# A minibinder against a YaeQ family protein

The starting design is a helical minibinder of 78 residues. It lays its second and third helices across several strands of its target, a YaeQ family protein, and reaches the adjoining loops.

Target sequence: MALRATIYKAELNVADTDRHYYGSHSLTVARHPSETDERMMVRLVAYALHAQEELAFTKGLSDTDEPDLWVKDLTGAVKLWIEVGQPEERRILRACGRAEEVIVYCYGGSASKIWWDGVKNKLERTRNLKIVNLPSDQSKALAQLAERTMRLNANISDGVVYFSADKGEVSIEPETWR

Starting design: QSNLSDEDRAIVRRLLRRLSPGERKFFELMREEHRRFKRRNRKREPNFNIRFIRKHFSGLGFTKDEITLLMKYYGIID

Modelled complex:
Amino acid sequence: MALRATIYKAELNVADTDRHYYGSHSLTVARHPSETDERMMVRLVAYALHAQEELAFTKGLSDTDEPDLWVKDLTGAVKLWIEVGQPEERRILRACGRAEEVIVYCYGGSASKIWWDGVKNKLERTRNLKIVNLPSDQSKALAQLAERTMRLNANISDGVVYFSADKGEVSIEPETWR
Amino acid sequence: QSNLSDEDRAIVRRLLRRLSPGERKFFELMREEHRRFKRRNRKREPNFNIRFIRKHFSGLGFTKDEITLLMKYYGIID
């Protein structure tokens, strides 16, 4: 029996003053059975930080050949490959060979730090990789905003995401590790 | 909003012509977010959007008074 994703709906408004991007997005977000609310909401923050017409959620955890989000050009070339979590270095290296830019959004506090310390030397030769950590108190607070139908605002200034929903709000201060 | 004086409405009309399409979209998003906060029937809390708006438009060369007037027009403040 195949496990099915749970479908979430999000109306996401993005006001990003760092990029001068202002847009509204009606999103259908499939949460894989093994995915937590925290991980799903981190995917939404990553979406907001990179929001553009061509940005798409993929099959994610349902397909080992796809990231969590990507941007492709008209030829099908992958311009941006976004992973969420703590992927193995082998997966990150493969993504770096397939895409112009690879970004990993990690979270989980000490677990993410242990993961990064375990892989960073194996990745030191990459030239197109960025590692971004979300502080655990912030990603845990973000998880509390999850519900089946969400109205979300991401107001972005100086790299800080002021993220709000009907249930509350949280400031996300991403940390660049690489 | 209908709570502006005739003089203030004339000033706002000039300010609106000065805004780019992106800047107008910015204010529309802020208005929508503000209306959502009001519907939650919450006591007055720090509204990060006021500081966010003032910082952004100050950097674009709008005066404090002009930004205040735009926020009043969009119904973000009284």

All structures and binding changes here are computed predictions, not measurements.

On binder helix 2, K25, F26 and L29 gather around target Y22. Farther along, E32 and E33 hydrogen-bond to target asparagines, while R36 and R40 reach target D166. On helix 3, F52 rests against target A15, T17 and N155 to S157, K55 forms a salt bridge with target D158, and H56 hydrogen-bonds to target Y22. Every substitution below is in the binder.

## Helix 3 near target Y162

The first mutant, F48H, replaces a helix 3 phenylalanine that makes no steady contact with the target. It would seem that this leaves predicted affinity much higher, and the mutant becomes the best design so far.

H48 lies against target Y162. Elsewhere, R36 gains a hydrogen bond to the backbone of target L152 and escapes the nearby charge of target R151, and R40 gains a salt bridge to target D166. K25 and F26 lose contact with target S24 and A15, respectively. A smaller, more polar ring may let the whole binder settle more favorably.

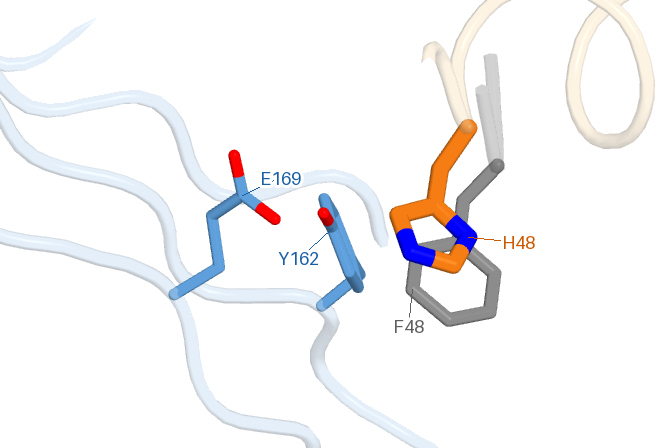
F48H beside target Y162 and E169, with the old side chain in gray, the new one in orange and target residues in blue. Only one of the repeated predictions is pictured each time, with dashes for its possible hydrogen bonds; the text counts only contacts that most of the models share.

## Helix 2 across the target's strands

F26H/R42I changes two sites. F26, in helix 2, touches target T17 and Y22, while R42, in the following loop, hydrogen-bonds to the backbone of target A165 and D166 and pairs with target E169. When binding is computed, the pair hurts it badly and is dropped.

The binder shifts. H26 touches target A15 and Y22 and hydrogen-bonds to target N155, a bond that E33 loses, while I42 merely leans on target D166. A less hydrophobic ring beside the tyrosine may be the problem, but the two effects cannot be separated.

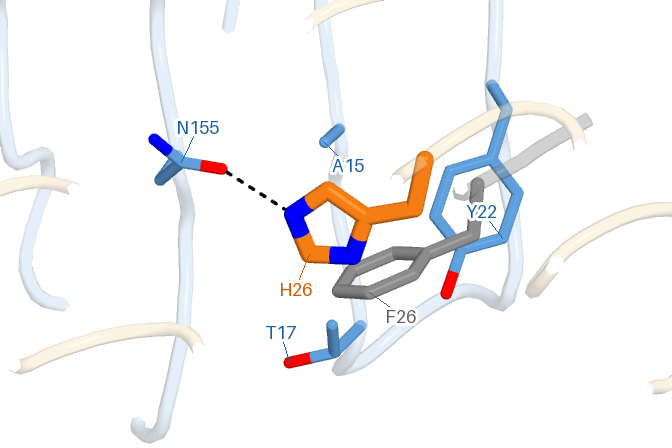
F26H with target A15, T17, Y22 and N155.

K25L replaces the helix 2 lysine lying against target Y22. With this substitution, the binder is expected to bind far less strongly, so K25 stays.

No reliable bound arrangement emerges, leaving no new contacts to explain the loss. Perhaps lysine's flexible chain lies along the aromatic ring in a way that branched leucine cannot.

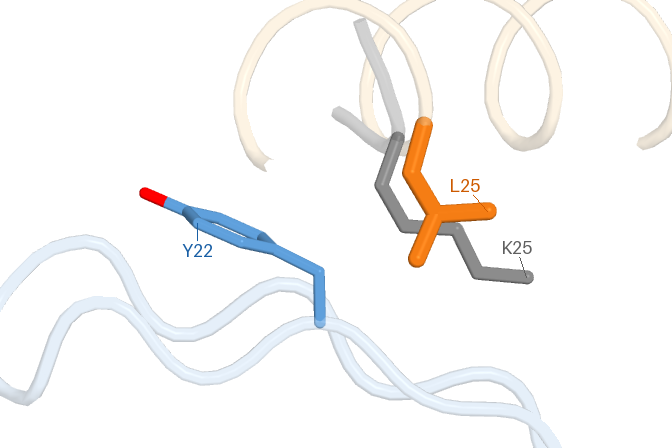
K25L near target Y22, with the mutant laid onto the earlier design's pose.

F26M/E33F alters two helix 2 residues: F26, against target T17 and Y22, and E33, which touches target N153 and hydrogen-bonds to target N155. Predicted binding trails far behind that of the best design so far, and neither is kept.

In a shifted pose, M26 meets target A15 and Y22, and F33 meets target L152, N153 and S164. L29 leaves target Y22, and R36 loses its hydrogen bonds to target L152 and N153. A bulky ring plausibly disrupts this polar patch, although the loss of F26 could also be responsible.

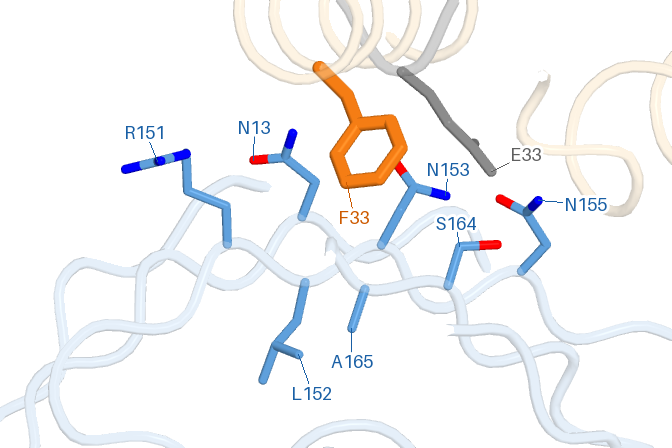
E33F among target residues including L152, N153, N155 and S164.

E33N/H48N changes the same glutamate, beside target N153 and N155, along with the histidine against target Y162. Think of the pair as roughly neutral for predicted binding; it is not carried forward.

N33 keeps the glutamate's contacts and adds a hydrogen bond to target N13. N48 hydrogen-bonds to target E169, which loses its salt bridge with R42. This suggests that hydrogen bonding matters more than charge at position 33, and that position 48 can do without a ring.

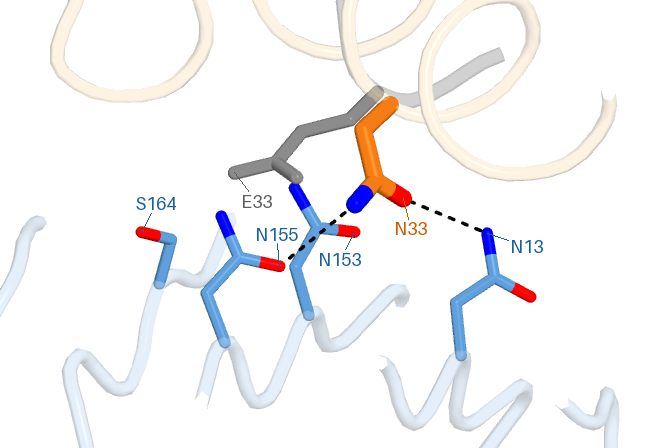
E33N with target N13, N153, N155 and S164.

## Helix 1 and the loop after helix 2

D6P replaces a helix 1 aspartate with no lasting target contact. The computed verdict is an equivalent binder, and D6 stays.

Proline makes no steady contact either, though F26 regains target A15. Proline often breaks helices, but is probably tolerated this near the start of one.

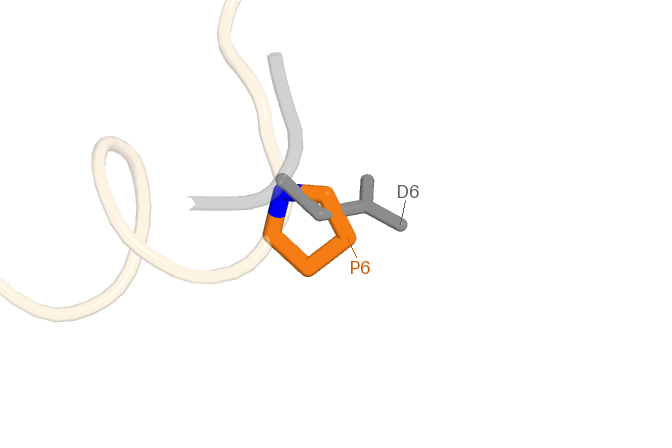
D6P, with no target residue close enough to draw.

R42S removes the loop arginine that reaches target A165, D166 and E169. This appears to leave predicted affinity about where it was, so the best design so far is unchanged.

S42 has no stable partner on the target, and R36 and R40 lose their backbone bonds to target L152 and A165, respectively. A residue can look well connected and still be dispensable, perhaps because exposed polar contacts gain little over contacts with water.

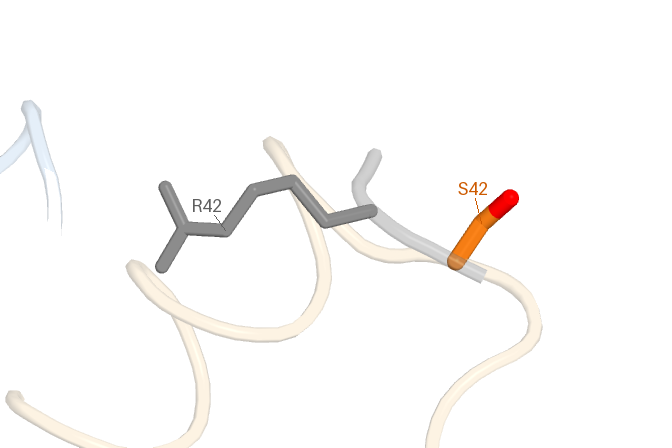
R42S, with the old binder laid onto the new pose and no target residue close enough to draw.

## Helix 3 and the arginines of helix 2

H48V replaces the histidine resting on target Y162. Evaluated computationally, it hurts binding severely, and H48 is retained.

The mutant cannot be placed on the target with confidence. Hydrophobic phenylalanine and valine both fare much worse here than histidine, while asparagine is tolerated alongside E33N. The site, near target Y162 and E169, therefore seems to prefer a polar side chain.

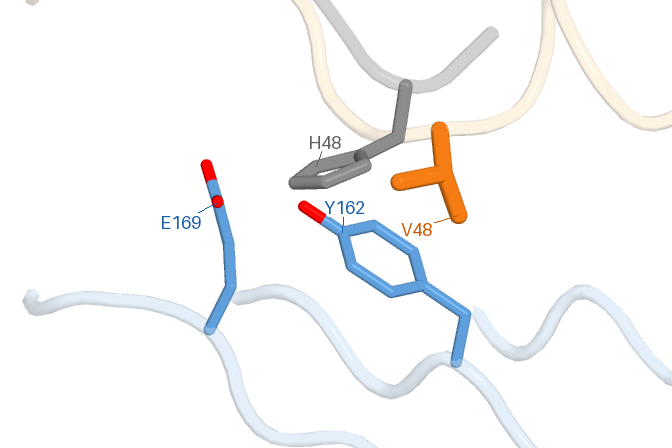
H48V near target Y162 and E169, with the mutant laid onto the earlier design's pose.

R36Y/F52Y spans both contacting helices. R36 lies along target R151 and hydrogen-bonds to target N153 and the backbone of target E11 and L152. F52 covers target A15, T17, N155, I156 and S157. If both become tyrosine, the binder is predicted to bind far more weakly, and the pair is set aside.

Its bound position is uncertain. Tyrosine cannot reproduce arginine's spread of hydrogen bonds, and an added hydroxyl may crowd position 52; either could account for the loss.

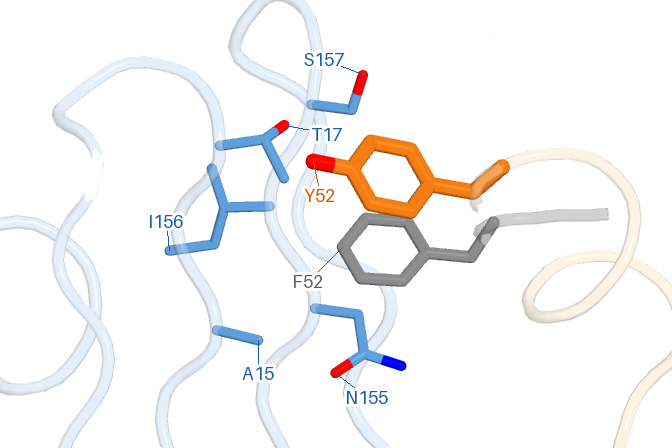
F52Y near target A15, T17, N155, I156 and S157, with the mutant laid onto the earlier design's pose.

R40A/K55E replaces two basic residues. R40 bonds to the backbone of target R151 and A165 and pairs with target D166, while K55 bonds to target S157 and pairs with target D158. Modelled binding falls far short of the best design so far, so both original residues stay.

No dependable complex is predicted. Alanine cannot make arginine's polar contacts, and glutamate would probably repel target D158, but their shares of the damage are unknown.

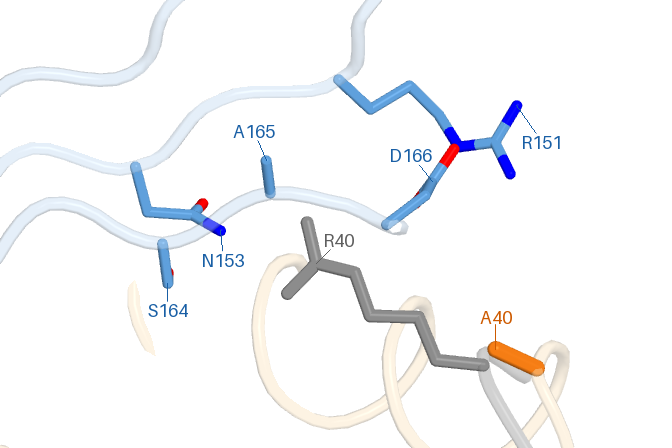
R40A near target R151, A165 and D166, with the mutant laid onto the earlier design's pose.

R40Y/H56Q changes that same arginine beside target D166, plus the helix 3 histidine that touches target T17 and hydrogen-bonds to target Y22. Consider this a large downgrade in predicted binding; it is discarded.

Again the binder finds no convincing placement. Both mutants lacking R40 do poorly, which hints that its charge and reach matter, though each carries a second substitution.

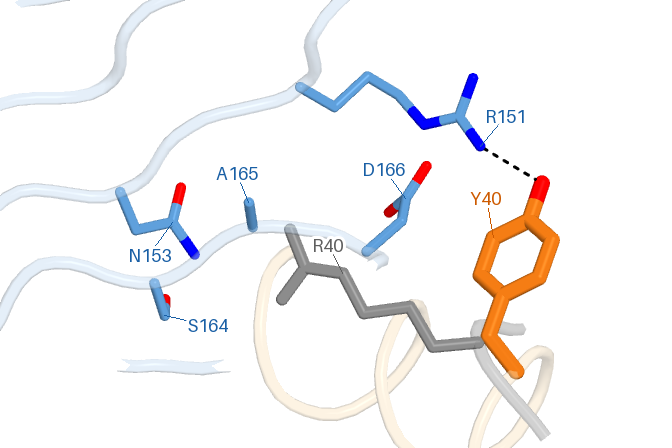
R40Y with target R151, N153, S164, A165 and D166.

## Target D158 and the binder's periphery

N49I/G59R alters helix 3, where N49 only grazes target N155 and G59 has no steady contact. The predicted verdict is an improved binder, and both substitutions join F48H in the best design so far.

R59 forms a salt bridge with target D158, while I49 makes no lasting contact. R40 switches its salt bridge from target D166 to target E169, which R42 releases. Extra positive charge beside the aspartate is a likely source of the gain, but I49 could contribute indirectly.

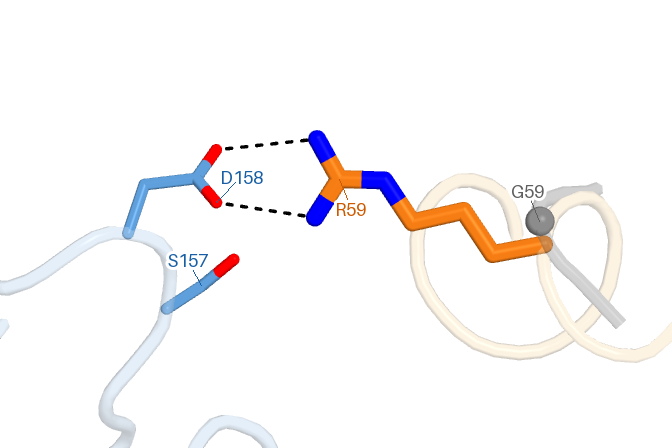
G59R beside target S157 and D158.

D6P now recurs in this new background, where D6 still has no target partner. Computed affinity seems essentially unchanged, and the proline is not adopted.

P6 also stays off the target, consistent with this part of helix 1 lying outside the interface.

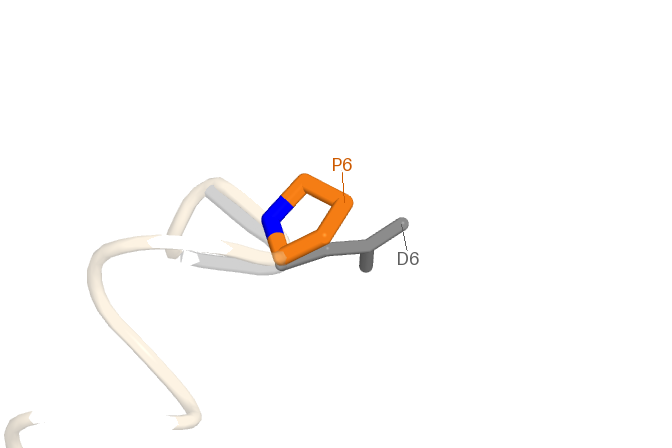
D6P, with no target residue within drawing distance.

R44S/L69K replaces a loop arginine paired with target E169 and a helix 4 leucine without steady target contact. In the prediction, the pair neither helps nor hurts binding appreciably, and it is left behind.

Neither new residue engages the target. The R44 salt bridge appears expendable, possibly because R40 also reaches target E169.

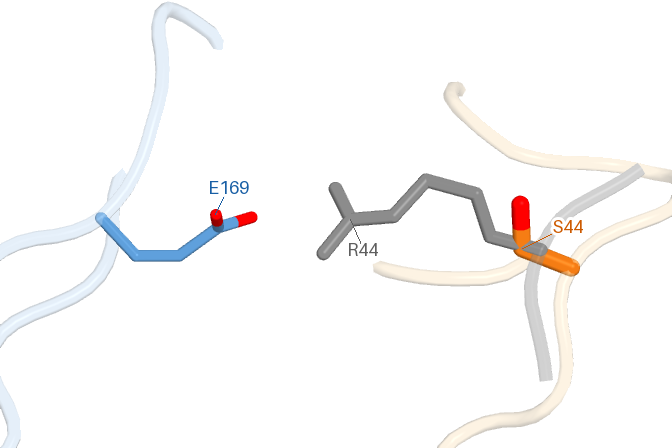
R44S beside target E169.

D6P/R42N changes a helix 1 residue and a loop residue, neither of which now holds the target. With both substitutions, the binder is expected to bind about as strongly, and neither is kept.

P6 and N42 likewise make no stable contact, in keeping with the earlier tolerance at both positions.

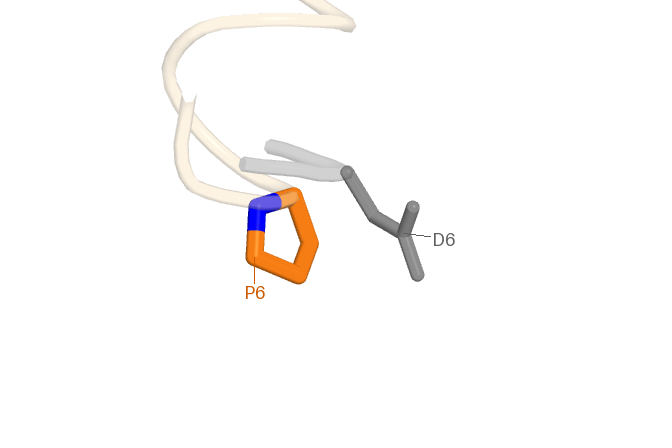
D6P, with no target residue near enough to show.

## What the target wants from a binder

The best design overall is F48H/N49I/G59R. It has a confidently modelled interface and is predicted to bind far better than the start.

Final design: QSNLSDEDRAIVRRLLRRLSPGERKFFELMREEHRRFKRRNRKREPNHIIRFIRKHFSRLGFTKDEITLLMKYYGIID

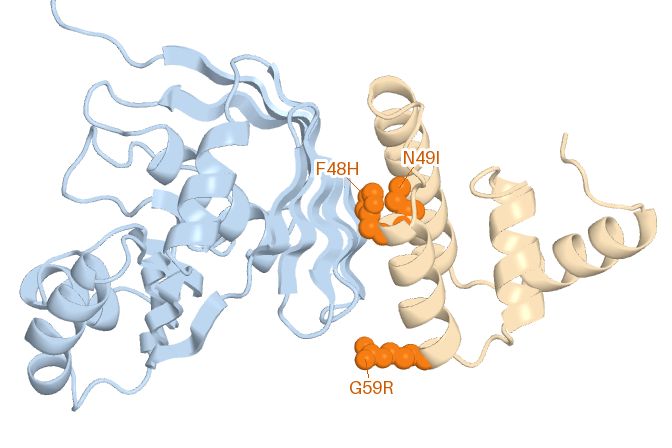
The final complex, with the target in pale blue, the binder in pale orange and side chains that differ from the start as orange spheres.

The predictions favor a binder that surrounds target Y22 with K25, F26, L29 and H56, and sets F52 over target A15, T17 and N155 to S157. They favor hydrogen-bonding side chains at positions 32 and 33, facing the target's asparagines, and a polar residue at 48, with histidine the best supported. Long basic side chains suit the rest: R36 and R40 toward the target's backbone and acidic residues, and K55 and R59 toward target D158. Binder positions 6, 42, 44 and 69 tolerate the substitutions tried.

The clearest things to avoid are leucine at 25 and valine or phenylalanine at 48. The predictions also discourage a bulky aromatic at 33, an acid at 55, and replacing F26, R36, R40, F52 or H56, although that evidence comes only from paired substitutions.